# Side-chain swaps in a nanobody against a bacterial nucleotidyl transferase domain protein

The target was a bacterial polymerase nucleotidyl transferase domain-containing protein.

Target sequence: MNIDDIINFIKNNKKILKEQYGVVKIGIFGSFVKNNIKDDSDIDIVIEMDKESKTLHNFLELKRYLEKNLQREVDLGIESNLKQAVKKEIKSEIIYAY

Starting nanobody, numbered sequentially rather than by an antibody scheme: QVQLQESGGGLVQPGGSLRLSCAASGSNFSRYAIGWYRQPPGKQREWVATIFSLGSTFYADSVKGRFAISRDNAKNTVYLQMNDLKPEDTAVYYCNALLRDGESWGQGTQVTVSS

The two are predicted to dock like this:
Amino acid sequence: MNIDDIINFIKNNKKILKEQYGVVKIGIFGSFVKNNIKDDSDIDIVIEMDKESKTLHNFLELKRYLEKNLQREVDLGIESNLKQAVKKEIKSEIIYAY
Amino acid sequence: QVQLQESGGGLVQPGGSLRLSCAASGSNFSRYAIGWYRQPPGKQREWVATIFSLGSTFYADSVKGRFAISRDNAKNTVYLQMNDLKPEDTAVYYCNALLRDGESWGQGTQVTVSS
């Protein structure tokens, strides 16, 4: 699995992500973007969610949905909740899937 | 396996503040979601707050605006800042690491809010 496979999955499933989970923006960063992929590498994903969808239950269900469909562990974060230092570090490497 | 140790509990008057700590030992702390739960006297354990690996936070309605969860991955520690404490916040507080195959729990720290 490579970054193109992840992007294609996201593009093919945008309706579900929006309608079931309230996802309005989604991007990939970390090892899959940097071509430093190991057998146990997590997929690092950053999203933005509708305010009404920002619940623990929805966030966990989205994480599980992504992990099931990508057959790999997902490290999920909400972009607006990232600390400024972290956001600055990853901003130049995020690939948004639209 | 991750091992968790809570600290910072105690006796406090209504309106007071406490900060609980959850120190983790073991590998990969930075990848775990850490939650706080509490068990009031004679009641079932209830969820309080959760912080995810990238810093996203969620709170139970009963503590929103009064409690703040944060993490320091360099110290392998999660904090629960509890402000404006009320008698109903009296409980044993537990931290929990959400694992892919289950959960890991600490031993608990007692918080008592009493005049």

All structures and outcomes here were computed rather than measured, with each effect judged by comparing predicted interfaces.

## L to K at position 54 and F to W at position 58

This candidate was predicted to engage the target far less strongly than the starting design did. In the binder's CDR2 loop, L54 had rested against target F29 and the strand residues D75, L76 and G77, while F58 covered target T55, L56 and F59.

The variant had no reliable placement on the target. A charge in a largely nonpolar spot or an oversized ring could have been responsible. The starting sequence remained the working design.

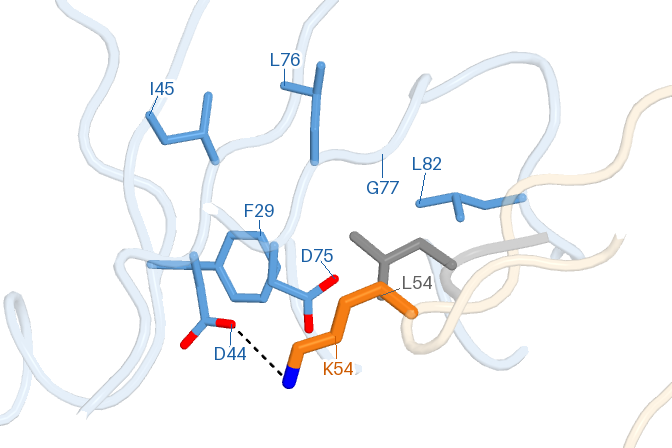
L to K at position 54 near target F29, D75, L76 and G77, with the old side chain gray, the new one orange and target residues blue. The close-ups each come from a single predicted structure, whose polar contacts are dashed; the text goes by what most predictions agree on, which may be fewer bonds.

## S to D at position 56

The swap brought a gain in predicted affinity. Binder S56, in CDR2, had touched target F59 and hydrogen-bonded to the backbone of target I78. Aspartate kept both interactions, packed against I78 and added a hydrogen bond to target N81. Its carboxylate reaches farther than serine's hydroxyl and offers two acceptor oxygens, which probably suited this polar site.

Elsewhere, binder L98 met target L60, and binder R100 lost its salt bridge to target E73. D56 entered the working design.

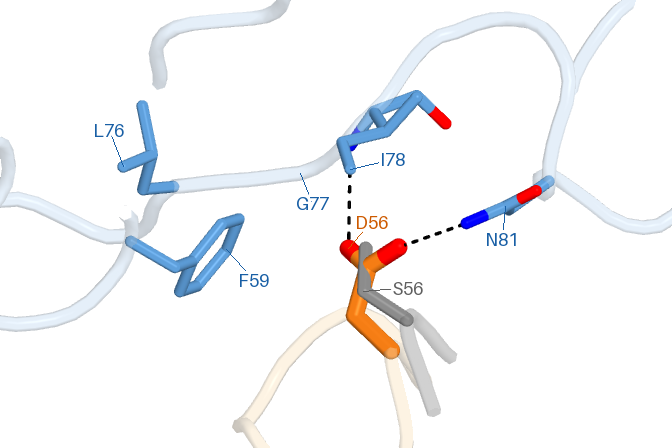
S to D at position 56, beside target F59, I78 and N81.

## F to M at position 58

If tested, this candidate would be expected to finish behind the working design. Methionine still touched target T55 and L56 but exchanged target F59 for K54. Binder R31 and D56 gained contacts, while binder F52 lost target L60 and binder L54 lost target L76. A flexible chain may have seated CDR2 less well than the flat ring, so F58 stayed.

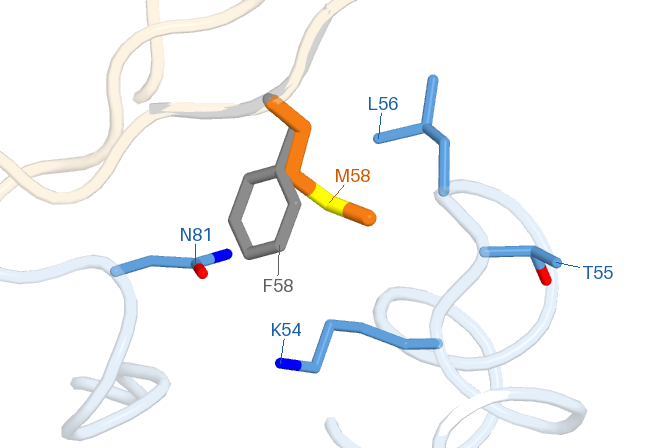
F to M at position 58 near target K54, T55 and L56, with the old binder overlaid on the new pose.

## R to Y at position 31 and F to Y at position 52

For this pair, predicted binding was much lower. In CDR1, binder R31 had formed a salt bridge with target D42 and a hydrogen bond to the backbone of target D40. In CDR2, F52 had lain along the target helix at L56, F59, L60 and K63.

No trustworthy complex emerged, and both swaps were dropped. Losing the charge pair could have hurt, as could pushing a hydroxyl into a greasy patch.

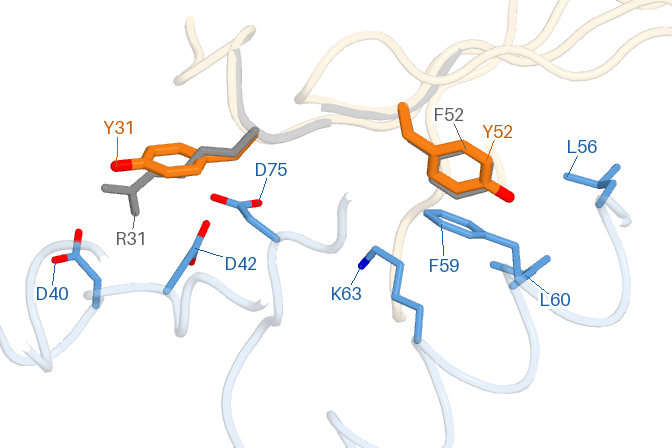
R to Y at position 31 and F to Y at position 52, overlaid on the earlier pose near target D40, D42, F59 and L60.

## F to L at position 52 and S to A at position 53

These changes seemed to hurt predicted binding badly, leaving the binder's position uncertain. Leucine offered less surface than F52 had spread over the target helix, and alanine lacked the hydroxyl with which binder S53 could hydrogen-bond to target D75. Either loss might explain the result, and neither swap was kept.

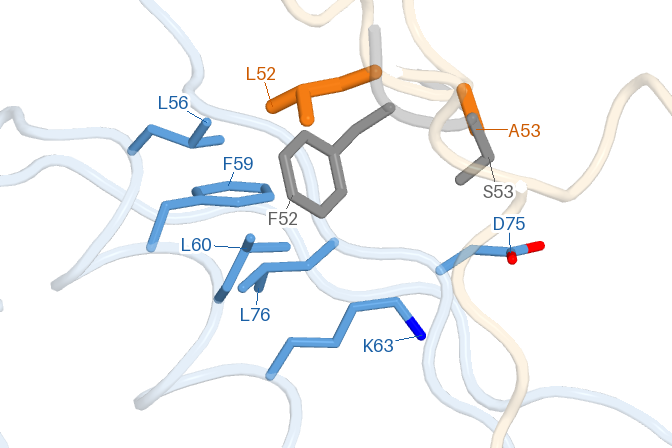
F to L at position 52 and S to A at position 53, near target L56, F59, L60 and D75.

## S to D at position 53 and D to Q at position 56

Should these swaps be made, recognition of the target would be expected to deteriorate. Binder D53 replaced a hydrogen bond to target D75 with a like charge close to it, a probable source of repulsion. Binder Q56 touched target G77 and bonded to the backbone of target L76, giving up the bonds to I78 and N81.

Binder L54 also lost target F29 and L76. A new salt bridge from binder R31 to target E73 apparently could not compensate, and the pair was set aside.

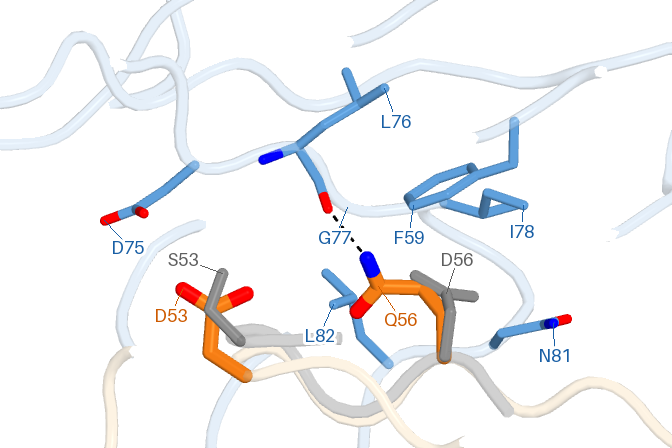
S to D at position 53 and D to Q at position 56, near target D75, L76, I78 and N81.

## S to L at position 53 and F to V at position 58

In the predictions, this candidate engaged the target far more weakly than the working design, with no dependable binding geometry. Leucine's side chain could not hydrogen-bond to target D75, and valine was probably too short to cover target T55, L56 and F59 as the ring had. Both were discarded.

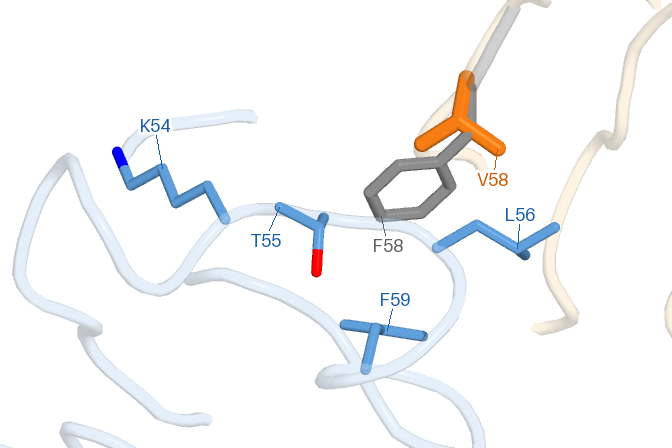
F to V at position 58, overlaid on the earlier pose beside target T55, L56 and F59.

## N to D at position 28 and D to N at position 56

The pair produced a large loss in predicted affinity and was not kept. Binder position 28, in CDR1, had no stable target contact before or after. Binder N56 held on to target I78 and touched G77, but lost the packing on target F59 and the hydrogen bond to N81. The visible losses lay at position 56, though this candidate alone could not apportion the cost.

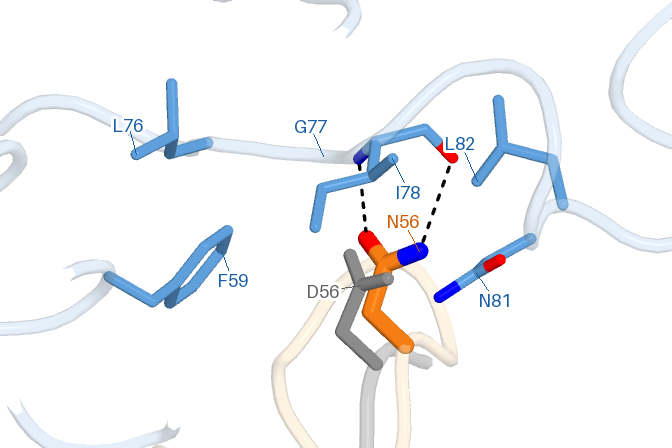
D to N at position 56, near target F59, G77, I78 and N81.

## T to S at position 50

If tested, this swap should trail the working design, according to the prediction. Binder T50, in CDR2, had packed against target L56, which serine only grazed. The two side chains differ by one methyl group, so that small nonpolar contact appeared to matter. T50 stayed.

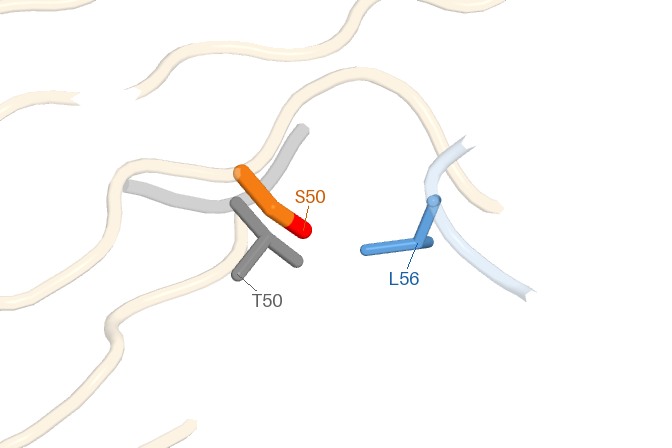
T to S at position 50, beside target L56.

## L to G at position 54

For glycine here, computed binding was far lower, and the binder could not be placed with confidence. The swap removed the side chain that had fitted against target F29 and the D75 to G77 stretch. Lost packing was a likely cause, perhaps compounded by a floppier CDR2. The working design kept its leucine.

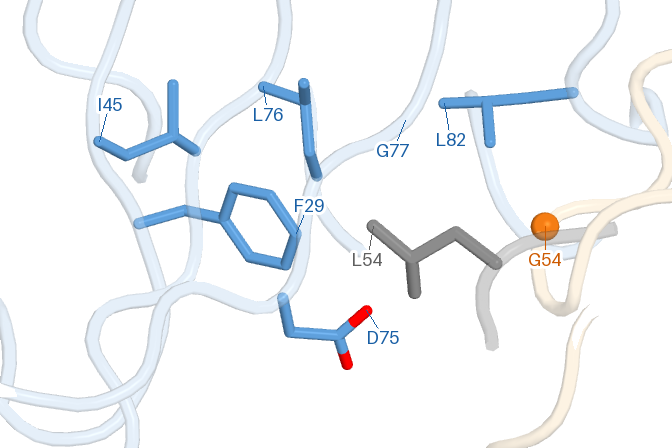
L to G at position 54, near target F29, D75, L76 and G77.

## D to N at position 56

On its own, this change seemed to hurt predicted binding and was rejected. Asparagine again contacted target G77 and I78, keeping the backbone hydrogen bond but losing target F59 and N81. It is nearly aspartate's size, which suggested that the carboxylate's charge or second acceptor oxygen mattered.

The drop was smaller than when N to D at position 28 came along, hinting that the CDR1 swap had its own cost, one the contacts did not explain.

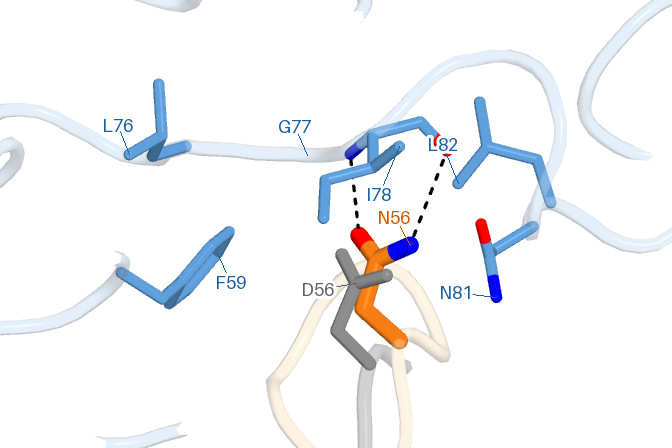
D to N at position 56, beside target F59, I78 and N81.

## F to R at position 58

With arginine here, recognition of the target was expected to deteriorate sharply, and no convincing pose appeared. Binder F58 had faced target T55, L56 and F59, a mostly nonpolar surface that probably offered a charged group little in return for shedding water. The ring stayed.

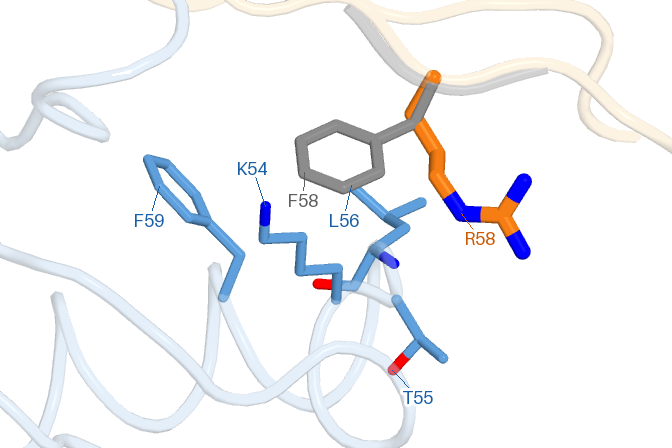
F to R at position 58, overlaid on the earlier pose near target T55, L56 and F59.

## L to Y at position 54

The tyrosine variant was modelled as engaging the target less strongly than the working design. It kept leucine's partners, reached target L82 and hydrogen-bonded to target D44. Binder R31 also came against target D75, but binder S53 lost its hydrogen bond to that residue.

Making room for the ring may have cost a neighboring interaction worth more than the additions. L54 was retained.

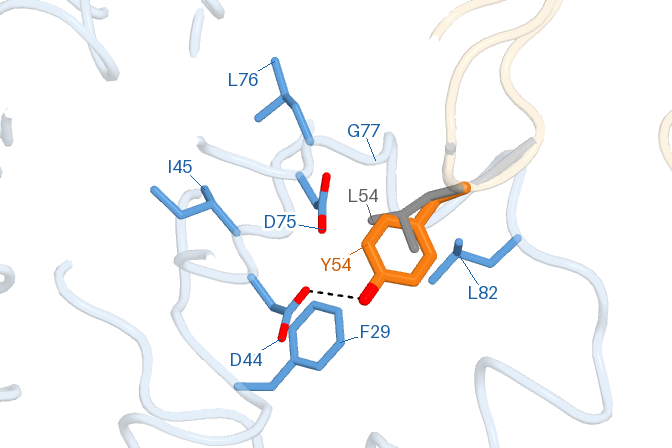
L to Y at position 54, among target F29, D44, D75 and L82.

## F to P at position 52 and R to I at position 100

This candidate suffered a steep loss in predicted affinity, with no credible complex to inspect. Proline removed the binder's ring from the target helix and may have distorted CDR2. In CDR3, isoleucine removed a positive side chain that had leaned on target E73. Their effects could not be separated, and neither went forward.

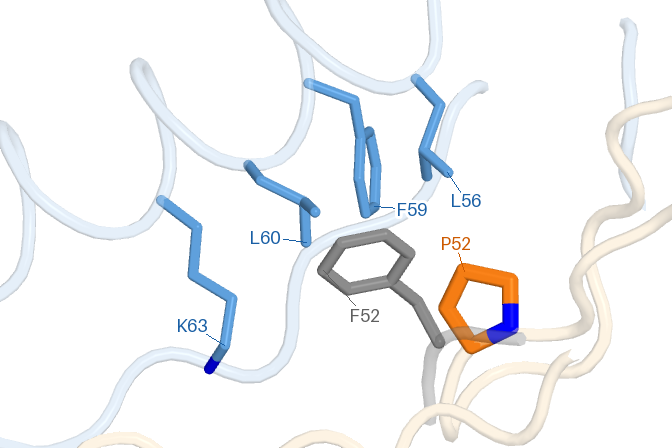
F to P at position 52, facing target L56, F59, L60 and K63.

## N to G at position 28 and L to F at position 98

In a test, this pair would be expected to fall behind the working design. Binder position 28 still made no lasting contact. In CDR3, L98 had packed against target L60, whereas phenylalanine only brushed it, although binder R100 gained a contact with target E67. The ring may have fitted poorly, or glycine may have loosened CDR1. Both swaps were dropped.

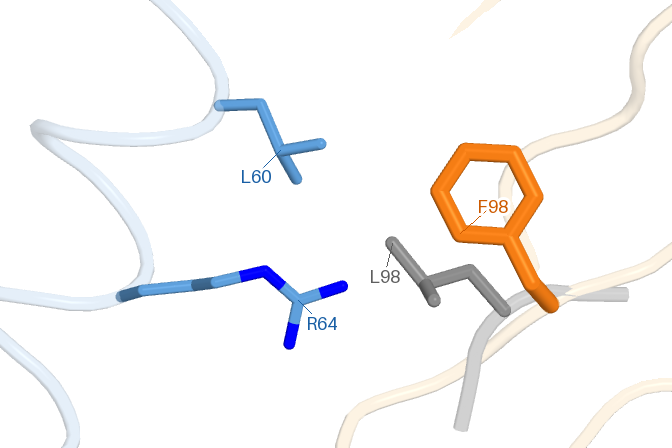
L to F at position 98, near target L60 and R64.

## L to F at position 98 and R to W at position 100

For this combination, predicted binding was lower, so the working design stood. This time binder F98 did pack against target L60. Binder W100 spread across target E67, R72 and E73, where arginine had touched only E73. That glutamate also gained a salt bridge from binder R31 and a contact from binder L99.

These added contacts did not explain the decline. F98 had now appeared in two losing candidates, making it a suspect, though it had not been isolated.

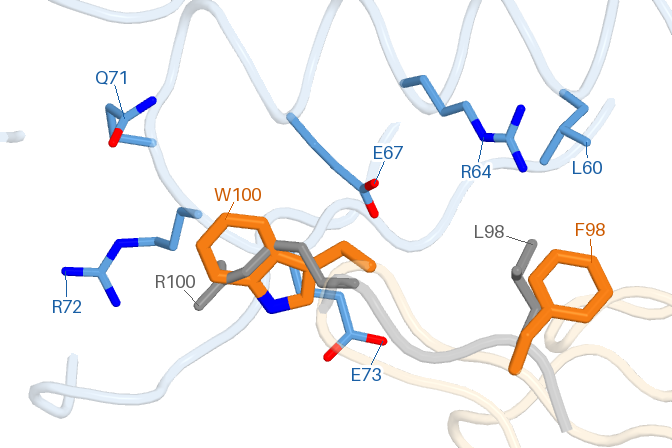
L to F at position 98 and R to W at position 100, near target L60, E67, R72 and E73.

## T to L at position 50 and F to I at position 52

These swaps seemed to do heavy damage to predicted binding and were abandoned. Binder T50 and F52 had both pressed on target L56, with the ring extending along the helix. The variant gave no reliable pose even though both replacements were hydrophobic, suggesting that this patch needed a particular shape as well as a greasy surface.

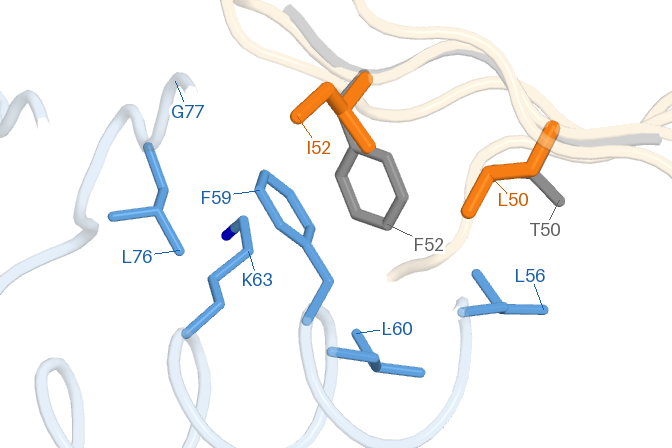
T to L at position 50 and F to I at position 52, overlaid on the earlier pose near target L56, F59 and L60.

## L to R at position 99 and R to W at position 100

Should both swaps be made, recognition of the target would be expected to improve. Binder L99 had lacked a steady partner, but R99 packed against target E73 and formed a salt bridge with it. Binder W100 widened its position's reach from target E73 alone to E67, Q71, R72 and E73.

The pair plausibly divided the work, with arginine matching the charge and tryptophan lying across the long side chains of the target's helix end and loop. W100 had also appeared in a losing candidate, so the credit belonged to the combination. Both joined the working design.

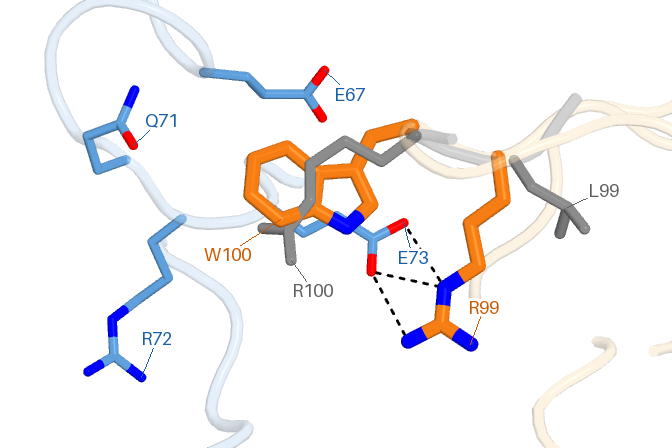
L to R at position 99 and R to W at position 100, beside target E67, Q71, R72 and E73.

## I to L at position 34 and T to I at position 57

This candidate was predicted to engage the target more strongly than the working design, and both swaps were kept. Neither binder position 34 in CDR1 nor 57 in CDR2 made a steady target contact before or after, so the contacts left the gain unexplained. One or both swaps may have helped support the binding loops.

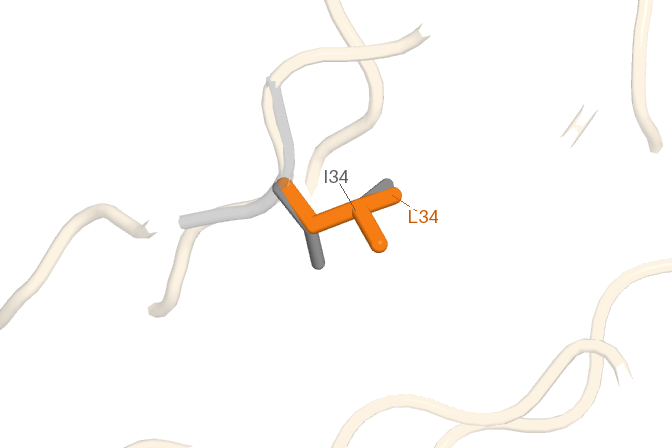
I to L at position 34, with no target residue near enough to draw.

## What this target wants from a binder

The best design combined I to L at position 34, S to D at 56, T to I at 57, L to R at 99 and R to W at 100. Its predicted binding was far better than the starting design's, and its interface was modelled with confidence.

Final sequence: QVQLQESGGGLVQPGGSLRLSCAASGSNFSRYALGWYRQPPGKQREWVATIFSLGDIFYADSVKGRFAISRDNAKNTVYLQMNDLKPEDTAVYYCNALRWDGESWGQGTQVTVSS

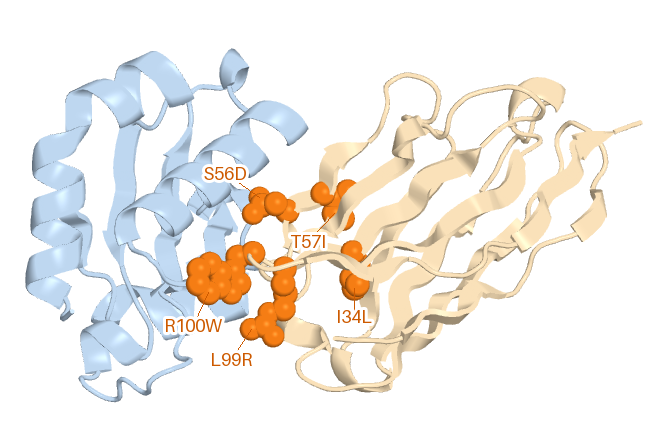
The final complex, with the target pale blue, the binder pale orange and side chains that differ from the start as orange spheres.

The predictions favored an interface built around CDR2. Against the target helix bearing L56, F59 and L60, they preferred phenylalanine at binder positions 52 and 58 and threonine at 50, alongside the unvaried framework W47. Along the target strand, they favored a small hydrogen-bonding serine at binder position 53 for target D75, a nonpolar leucine at 54, and aspartate at 56 to reach both the target's I78 backbone and nearby N81.

Around that core, the favored binder paired R31 with target D42 and R99 with target E73, set L98 against target L60, and laid the broad W100 over target E67 and the Q71 to E73 loop. Binder L34 and I57 were favored together, without steady contacts.

The predictions argued against charge or a flexible chain at binder position 58, glycine or a bulky ring at 54, trimming 50, and an amide at 56. On the less direct evidence of paired swaps, they also discouraged replacing binder F52 or S53, especially with an acid next to target D75, and putting lysine at 54 or phenylalanine at 98.